Scientist: The target is a bacterial L,D-TPase catalytic domain-containing protein: MVAIGSLCTIRMQAPVRVVARMRKTWFLLFLWIMFGLSPLAAEETPDIEIWLRERVGRFGDYEFPIIGGSAEYPTPVGAFQVEWKSRLWWSKQWNAPMPYAVFFYGGAAIHEGSLSSHSHGCVRVPASAARYIYNLAREKQTRVFVYP

The starting design is a 72-residue minibinder: QPEEEELAEDIRRWFENLLEQVEEEGADSPEVQENMRFIARMFYEMLQENPELLENDPFFQEILEFFQEFAQ

Folding the sequences together gives this model.
């Protein structure tokens, strides 16, 4: 049997007390769900992986070309962590812009730059890769692995 | 808005460093000219995305005029 009450009748019968009571219990359940899904359970970012010889980087499923430092100014090899980021960094040492800079070891960073020649130790990537890495990497959390 | 204010300060700092490089190396330096072209491109792209920067801060009008003179 179809519902007996018409839709018009339902609109005239909601007392304020009932609504307030339901909202309190729903609010408590909402807080429990939000607290149970707290930032402590949040997923970590993927790792940033750099292969200097192959001139390839990867961040999650995203692969991109790179160029690292010269033999005189080698890119540090090892396991690191993103230290800090700057959208528009200026290197006083090299007197040059470093857009979308993601610093992982001392002065070494991943940033947008030309892939036509070796750097002074930074990892240069194309503009789209630099923006992607900058936007998703998290300071003091995202790991950076640099392979020879 | 906070994102626009942060971007505006970043652009100001970048431009100040470029001007310092011009003073140190001269405007005809190949490195200065390359940096000028790169920074000009980034500045125009940022203005296209955030046109209110030009209206709200006369410093960005000065930057625009600087790059128009450089292009000549």
């Amino acid at each position: 049997m179809v519902a007996i009450g018409s839709l018009c009748t339902i609109r005239m019968q909601a007392p304020v007390r009932v609504v307030a009571r339901m909202r309190k219990t729903w609010f408590l359940l909402f807080l429990w769900i939000m607290f149970g899904l707290s930032p402590l359970a949040a997923e970590e970012t993927p790792d940033i992986e750099i292969w200097l010889r192959e001139r390839v980087g990867r961040f999650g499923d995203y692969e991109f070309p790179i160029i690292g430092g010269s033999a005189e100014y080698p890119t540090p090899v090892g396991a690191f962590q993103v230290e800090w980021k700057s959208r528009l960094w200026w290197s006083k040492q090299w007197n040059a812009p470093m857009p979308y800079a993601v610093f992982f070891y001392g002065g070494a960073a991943i940033h947008e730059g030309s892939l036509s020649s070796h750097s002074h130790g930074c990892v240069r990537v194309p503009a789209s890769a630099a923006r992607y890495i900058y936007n998703l990497a998290r300071e003091k959390q995202t790991r950076v692995f640099v392979y020879p | 808005q906070p994102e626009e204010e942060e971007l505006a300060e970043d652009i100001r700092r970048w431009f100040e460093n470029l001007l310092e490089q011009v003073e140190e190396e001269g405007a005809d330096s190949p490195e200065v000219q390359e940096n000028m072209r790169f920074i000009a491109r980034m500045f125009y792209e940022m203005l296209q995305e955030n046109p209110e920067l030009l209206e709200n801060d006369p410093f960005f009008q000065e930057i625009l005029e600087f790059f128009q003179e450089f292009a000549q």

Where do they meet?

Colleague: The binder's first two helices face a site that includes the target's Arg87 through Tyr100, plus Glu112 and Arg131. Residues we number 87 or higher are the target's; lower ones are the binder's. Every structure and outcome here is computed, not measured. Each mutant is compared with the incumbent, the best design so far.

Scientist: Gln21 in helix 1 touches Trp90 and hydrogen-bonds to Asn95's backbone; Phe38 in helix 2 meets Pro97, Pro99 and Glu112. Are glutamine 21 to glutamate and phenylalanine 38 to tryptophan predicted to be beneficial?

Colleague: No, detrimental. The mutant has no reliable placement. Glutamate cannot donate a hydrogen bond, and tryptophan may crowd the prolines.

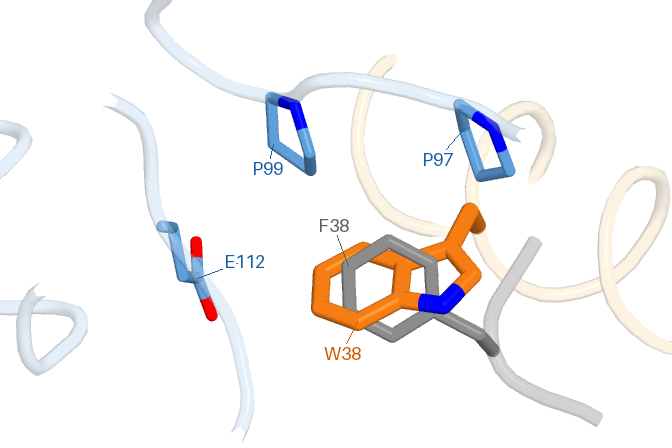
Phenylalanine 38 to tryptophan beside Pro97, Pro99 and Glu112, with the old side chain gray, the new orange and target residues blue. Throughout, dashed lines are the polar contacts of just the one model drawn; the text follows the consensus of the predictions, so the two can differ.

Scientist: Ile39 rests against Trp90; Leu64, in helix 4, has no lasting target contact. Can I order isoleucine 39 to valine with leucine 64 to histidine without losing binding?

Colleague: Yes, predicted binding improves, making this the incumbent. Val39 meets Pro97, Leu18 reaches Trp90, and His64 stays off the target. The smaller valine may let the helices settle closer, though neither substitution is isolated.

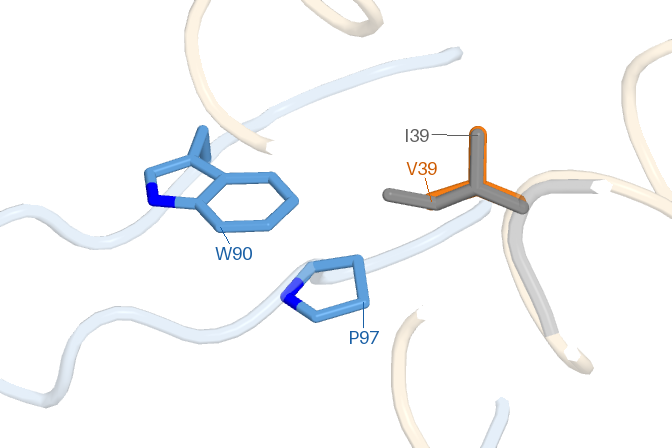
Isoleucine 39 to valine, with Trp90 and Pro97.

Scientist: Glu25 hydrogen-bonds to Asn95, and Met46 lies against Leu88. How do glutamate 25 to lysine and methionine 46 to isoleucine affect the favourability of binding?

Colleague: It is predicted to rise, so both carry forward. Lys25 leaves the target and Ile46 keeps Leu88. Trp14 gains contact with Trp89, and Met42 with Arg87 and Leu88, perhaps outweighing what Gln21 and Asn35 lose around Asn95.

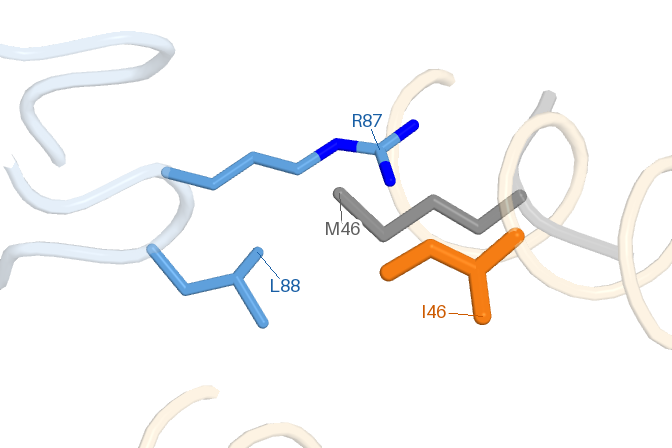
Methionine 46 to isoleucine, with Arg87 and Leu88.

Scientist: Gln21 still bonds to Asn95; Met42 spans Arg87, Leu88, Pro99 and Tyr100. Would glutamine 21 to arginine with methionine 42 to isoleucine beat the incumbent?

Colleague: Probably not; it falls short in the prediction. Arg21 keeps the bond, but Ile42 misses Pro99, Ile11 loses Leu88, and Trp14 loses Trp89. A branched side chain may lack methionine's reach.

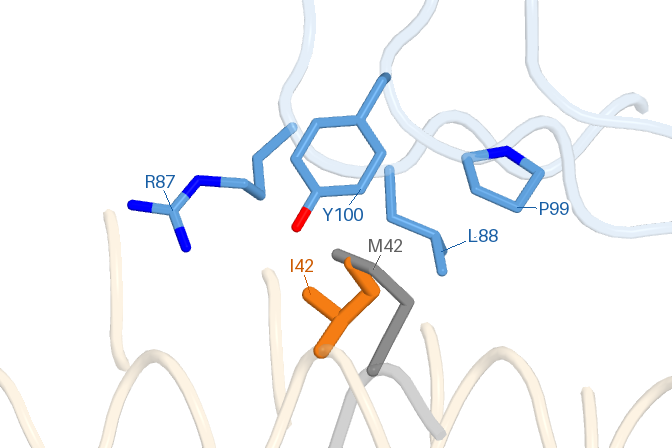
Methionine 42 to isoleucine, with Arg87, Leu88, Pro99 and Tyr100.

Scientist: Ile11 touches Leu88. Glu45 forms salt bridges with Arg87 and Arg131 and hydrogen-bonds to Tyr100. Do isoleucine 11 to histidine and glutamate 45 to alanine help engagement?

Colleague: No, they are predicted to be very detrimental, leaving the binding mode uncertain. Alanine cannot pair with arginines, and histidine may be too polar beside Leu88.

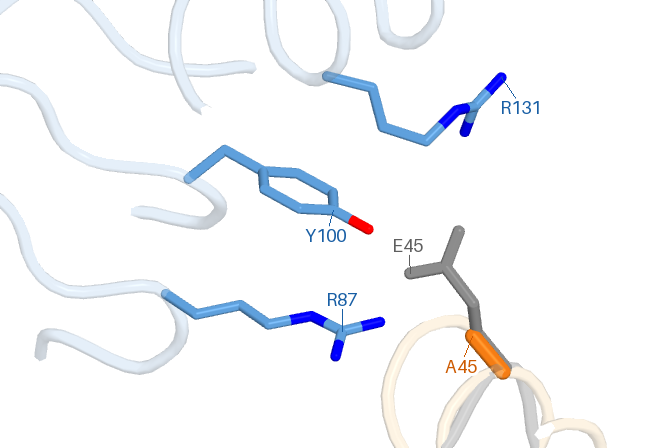
Glutamate 45 to alanine, overlaid on the incumbent's pose, with Arg87, Tyr100 and Arg131.

Scientist: Can I safely order glutamine 21 to valine and lysine 25 to tyrosine? Gln21 holds Asn95's backbone, while Lys25 is free of the target.

Colleague: No, predicted binding drops sharply. Val21 touches Trp90 and Asn95, and Tyr25 grazes Asn95. These contacts apparently don't replace the lost hydrogen bond.

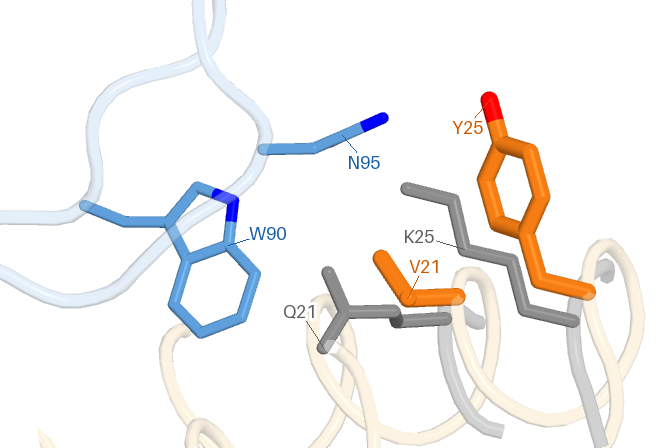
Glutamine 21 to valine and lysine 25 to tyrosine, with Trp90 and Asn95.

Scientist: Asn35 and Val39 both lean on Pro97. What do asparagine 35 to valine and valine 39 to tryptophan do to favourability?

Colleague: It falls steeply in the prediction, with no dependable pose. Tryptophan probably overfills the space, and valine removes a polar group near the target's backbone.

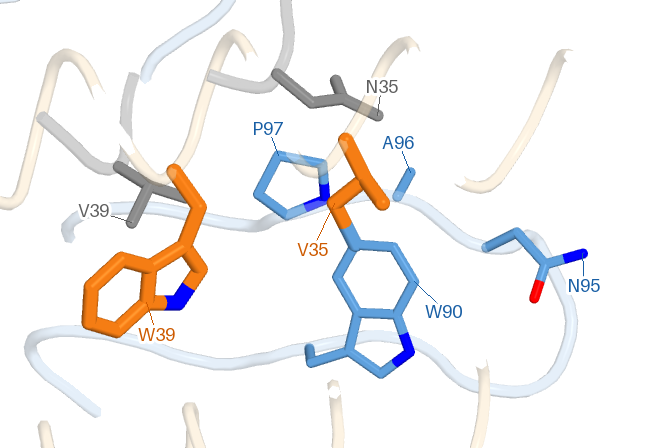
Asparagine 35 to valine and valine 39 to tryptophan, with Trp90, Asn95, Ala96 and Pro97.

Scientist: Met42 covers Leu88, Pro99 and Tyr100, and Glu49 pairs with Arg87. Would methionine 42 to glutamine with glutamate 49 to lysine win?

Colleague: Probably not; it is predicted to fall far short, and its placement is unclear. Glutamine may suit that oily patch poorly, while lysine would repel Arg87.

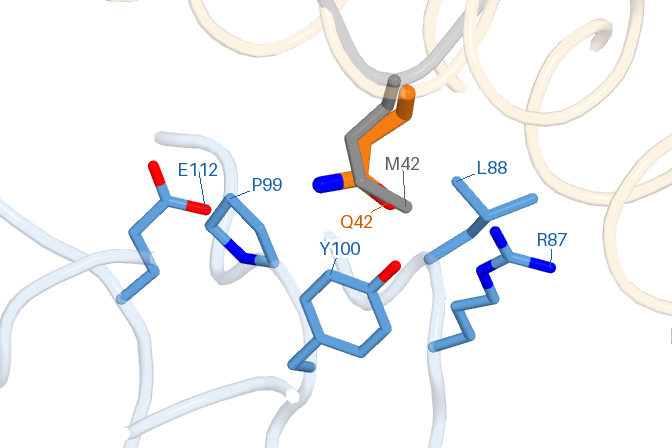
Methionine 42 to glutamine, overlaid on the incumbent's pose, with Arg87, Leu88, Pro99, Tyr100 and Glu112.

Scientist: Glu24 only brushes Asn95, as Glu34 does Ser114. Are glutamate 24 to asparagine and glutamate 34 to valine beneficial?

Colleague: No, they are strongly detrimental as modelled, and no convincing complex emerges. Such faint contacts don't explain the loss.

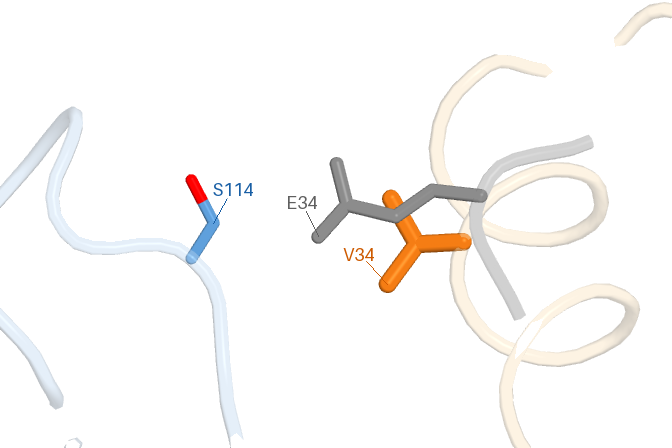
Glutamate 34 to valine, overlaid on the incumbent's pose, with Ser114.

Scientist: Glu31 skims Asn95; Arg41 pairs with Glu112 but sits near the like-charged Arg131. Can I order glutamate 31 to proline and arginine 41 to glutamine without worry?

Colleague: No, expected binding drops heavily and the pose becomes doubtful. Losing the salt bridge may outweigh any relief from repulsion, or proline may disturb helix 2.

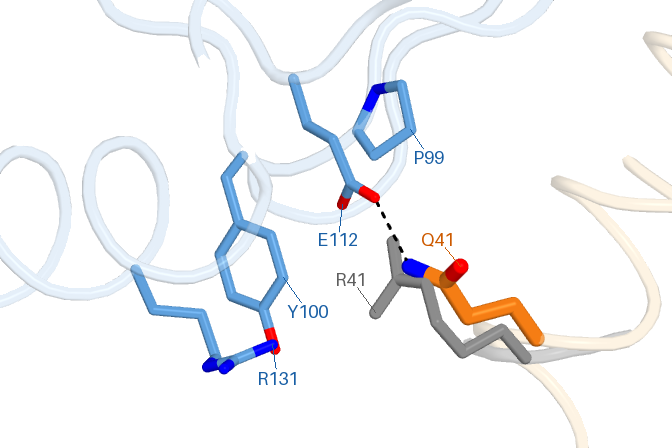
Arginine 41 to glutamine, with Pro99, Tyr100, Glu112 and Arg131.

Scientist: Asn17 lies against Trp90, and Gln21 bonds to Asn95. How does favourability respond to asparagine 17 to isoleucine with glutamine 21 to tyrosine?

Colleague: The prediction is far lower, without a trustworthy placement. Two bulkier, greasier side chains may fit this edge poorly.

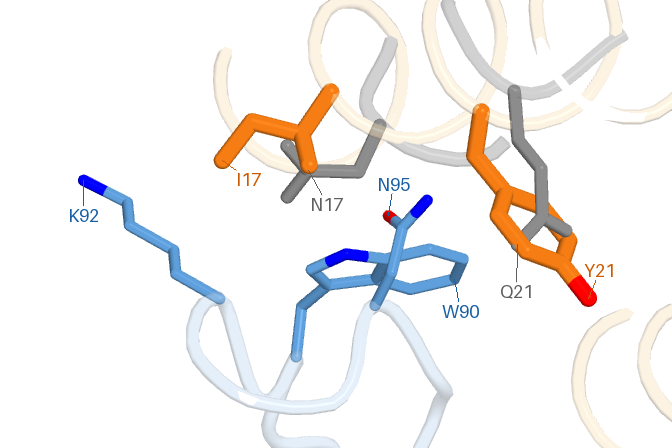
Asparagine 17 to isoleucine and glutamine 21 to tyrosine, with Trp90, Lys92 and Asn95.

Scientist: Ile11 touches Leu88, and Glu45 holds Arg87, Arg131 and Tyr100. Would isoleucine 11 to valine with glutamate 45 to serine outdo the incumbent?

Colleague: Probably not; it trails far behind in the prediction. Val11 keeps Leu88, but Ser45 holds nothing steadily, and Trp14 loses contact with Trp89. The missing carboxylate is the likelier cause.

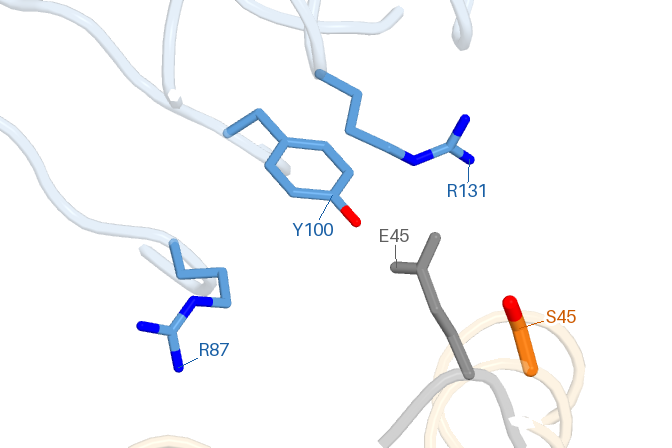
Glutamate 45 to serine, with Arg87, Tyr100 and Arg131.

Scientist: Glu31 skims Asn95, and Phe38 now meets Pro99, Glu112 and Gly113. Can glutamate 31 to histidine with phenylalanine 38 to threonine be regarded as beneficial?

Colleague: Yes, the predicted gain is large, and this becomes the incumbent. His31 and Asn35 both hydrogen-bond to Asn95's backbone, and Thr38 sits against Pro97 and Pro99. Asn35 adds Ala96 and Trp14 adds Met98, though Met42 loses Arg87. Less bulk at 38 may allow a closer approach, but the pair shares the credit.

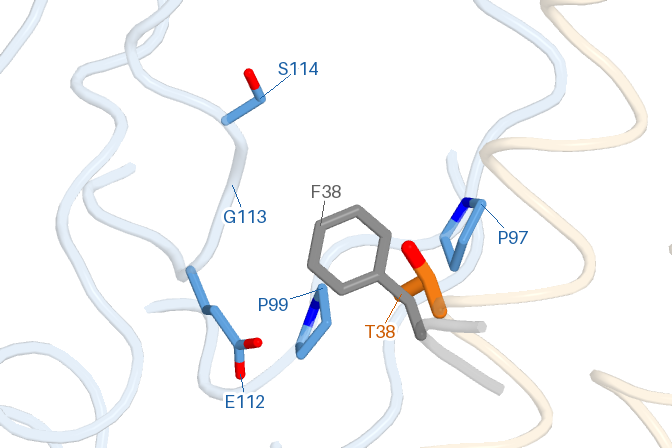
Phenylalanine 38 to threonine, with Pro97, Pro99, Glu112, Gly113 and Ser114.

Scientist: Arg41 pairs with Glu112; Glu45 engages Arg87 and Tyr100. Is it safe to order arginine 41 to glutamine and glutamate 45 to glutamine?

Colleague: No, predicted binding falls drastically, with no settled pose. Glutamine stays polar, so the charges themselves probably matter.

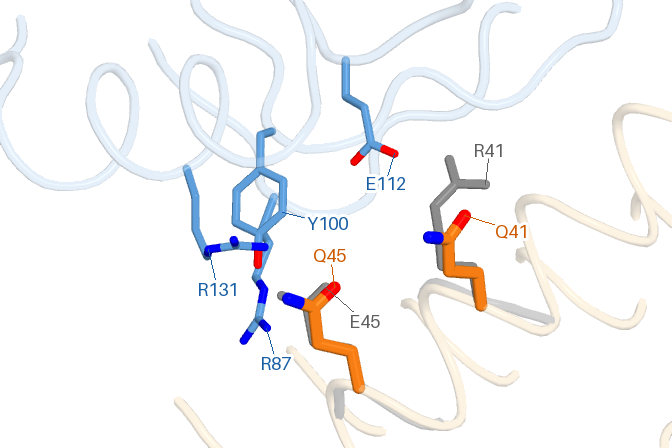
Glutamate 45 to glutamine and arginine 41 to glutamine, overlaid on the incumbent's pose, with Arg87, Tyr100, Glu112 and Arg131.

Scientist: Gln21 and His31 both bond to Asn95's backbone. How do glutamine 21 to leucine and histidine 31 to leucine affect favourability?

Colleague: It goes down in the model. Leu21 merely grazes Asn95, Leu31 disengages, and the Met98 and Ala96 contacts go. Leucine's side chain cannot hydrogen-bond, which probably loosens this end.

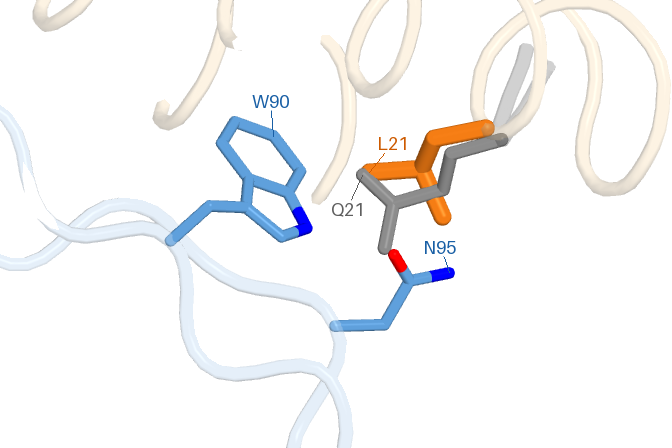
Glutamine 21 to leucine, with Trp90 and Asn95.

Scientist: Leu18 lightly touches Trp90, and Glu49 pairs with Arg87. Would leucine 18 to lysine with glutamate 49 to methionine beat the incumbent?

Colleague: Probably not; it is predicted to be far weaker, with an uncertain pose. Methionine forfeits the salt bridge, and lysine may disrupt nonpolar packing near Trp90.

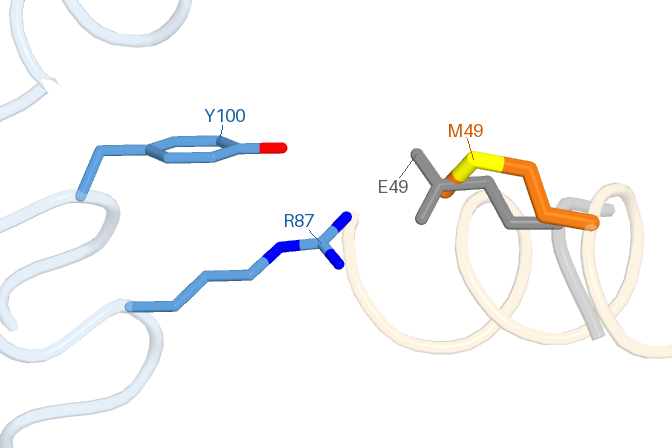
Glutamate 49 to methionine, overlaid on the incumbent's pose, with Arg87 and Tyr100.

Scientist: Gln1, at the binder's tip, has no stable target contact; Ile11 rests on Leu88. Are glutamine 1 to serine and isoleucine 11 to methionine beneficial?

Colleague: No, they are predicted to be detrimental. Ser1 stays free and Met11 hardly reaches Leu88. Asn17 gains a bond to Lys92 and Leu18 presses on Trp90, but Trp14 loses Met98 and Glu45 its packing against Tyr100. Methionine may fit less snugly here.

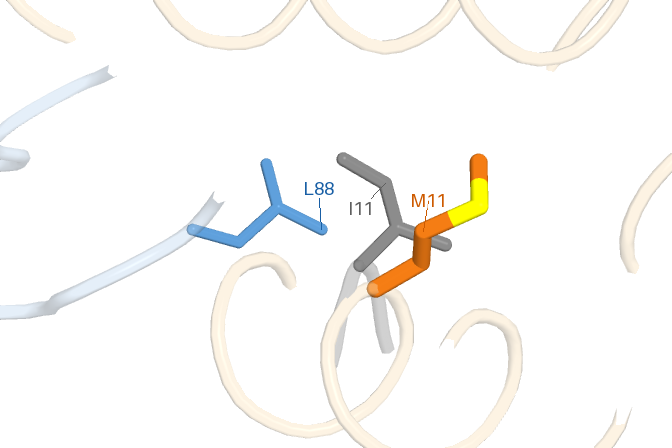
Isoleucine 11 to methionine, with Leu88.

Scientist: Neither Glu23 in helix 1 nor Phe70 in helix 4 holds the target. Can I order glutamate 23 to alanine and phenylalanine 70 to histidine without losing binding?

Colleague: Yes, predicted binding holds about steady, presumably because both stay off the interface. The incumbent stands.

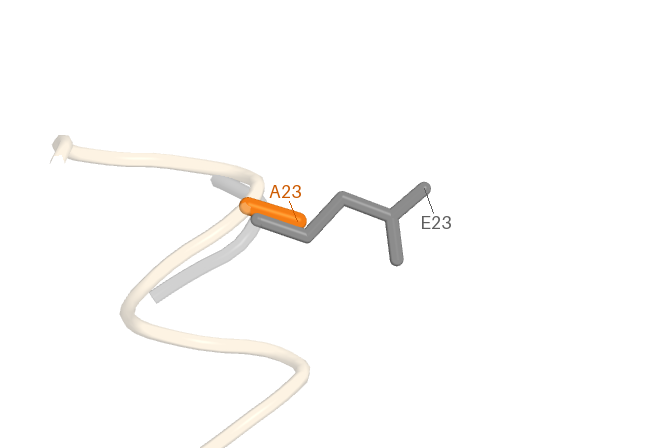
Glutamate 23 to alanine, with no target residue close enough to draw.

Scientist: Which design comes out best?

Colleague: The one carrying Lys25, His31, Thr38, Val39, Ile46 and His64. It is predicted to bind far better than the start, with a confidently modelled interface: QPEEEELAEDIRRWFENLLEQVEEKGADSPHVQENMRTVARMFYEILQENPELLENDPFFQEIHEFFQEFAQ

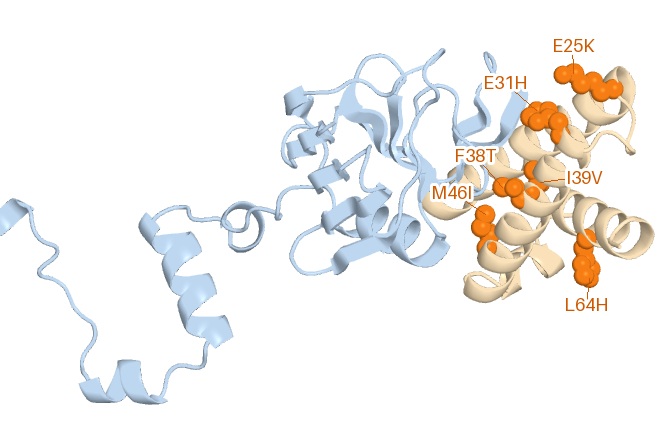
The final complex, with the target pale blue, the binder pale orange and side chains differing from the start as orange spheres.

Scientist: What does this target want from a binder?

Colleague: The predictions favor a nonpolar centre with polar anchors, though paired substitutions leave individual roles inferred. Trp14, never varied, hydrogen-bonds to the Leu88 and Trp89 backbone and reaches across Trp90 and Pro97 through Pro99. Ile11, Met42 and Ile46 cover Leu88, with methionine also reaching Pro99 and Tyr100. Small residues, Thr38 and Val39, suit the region by the prolines.

At one end, Gln21, His31 and Asn35 offer hydrogen bonds to Asn95's backbone. Along helix 2, Arg41 complements Glu112, while Glu45 and Glu49 complement Arg87. The predictions argue against removing those charges, putting tryptophan at 38 or 39, adding polarity at 11 or 42, or making the Asn95 partners greasy.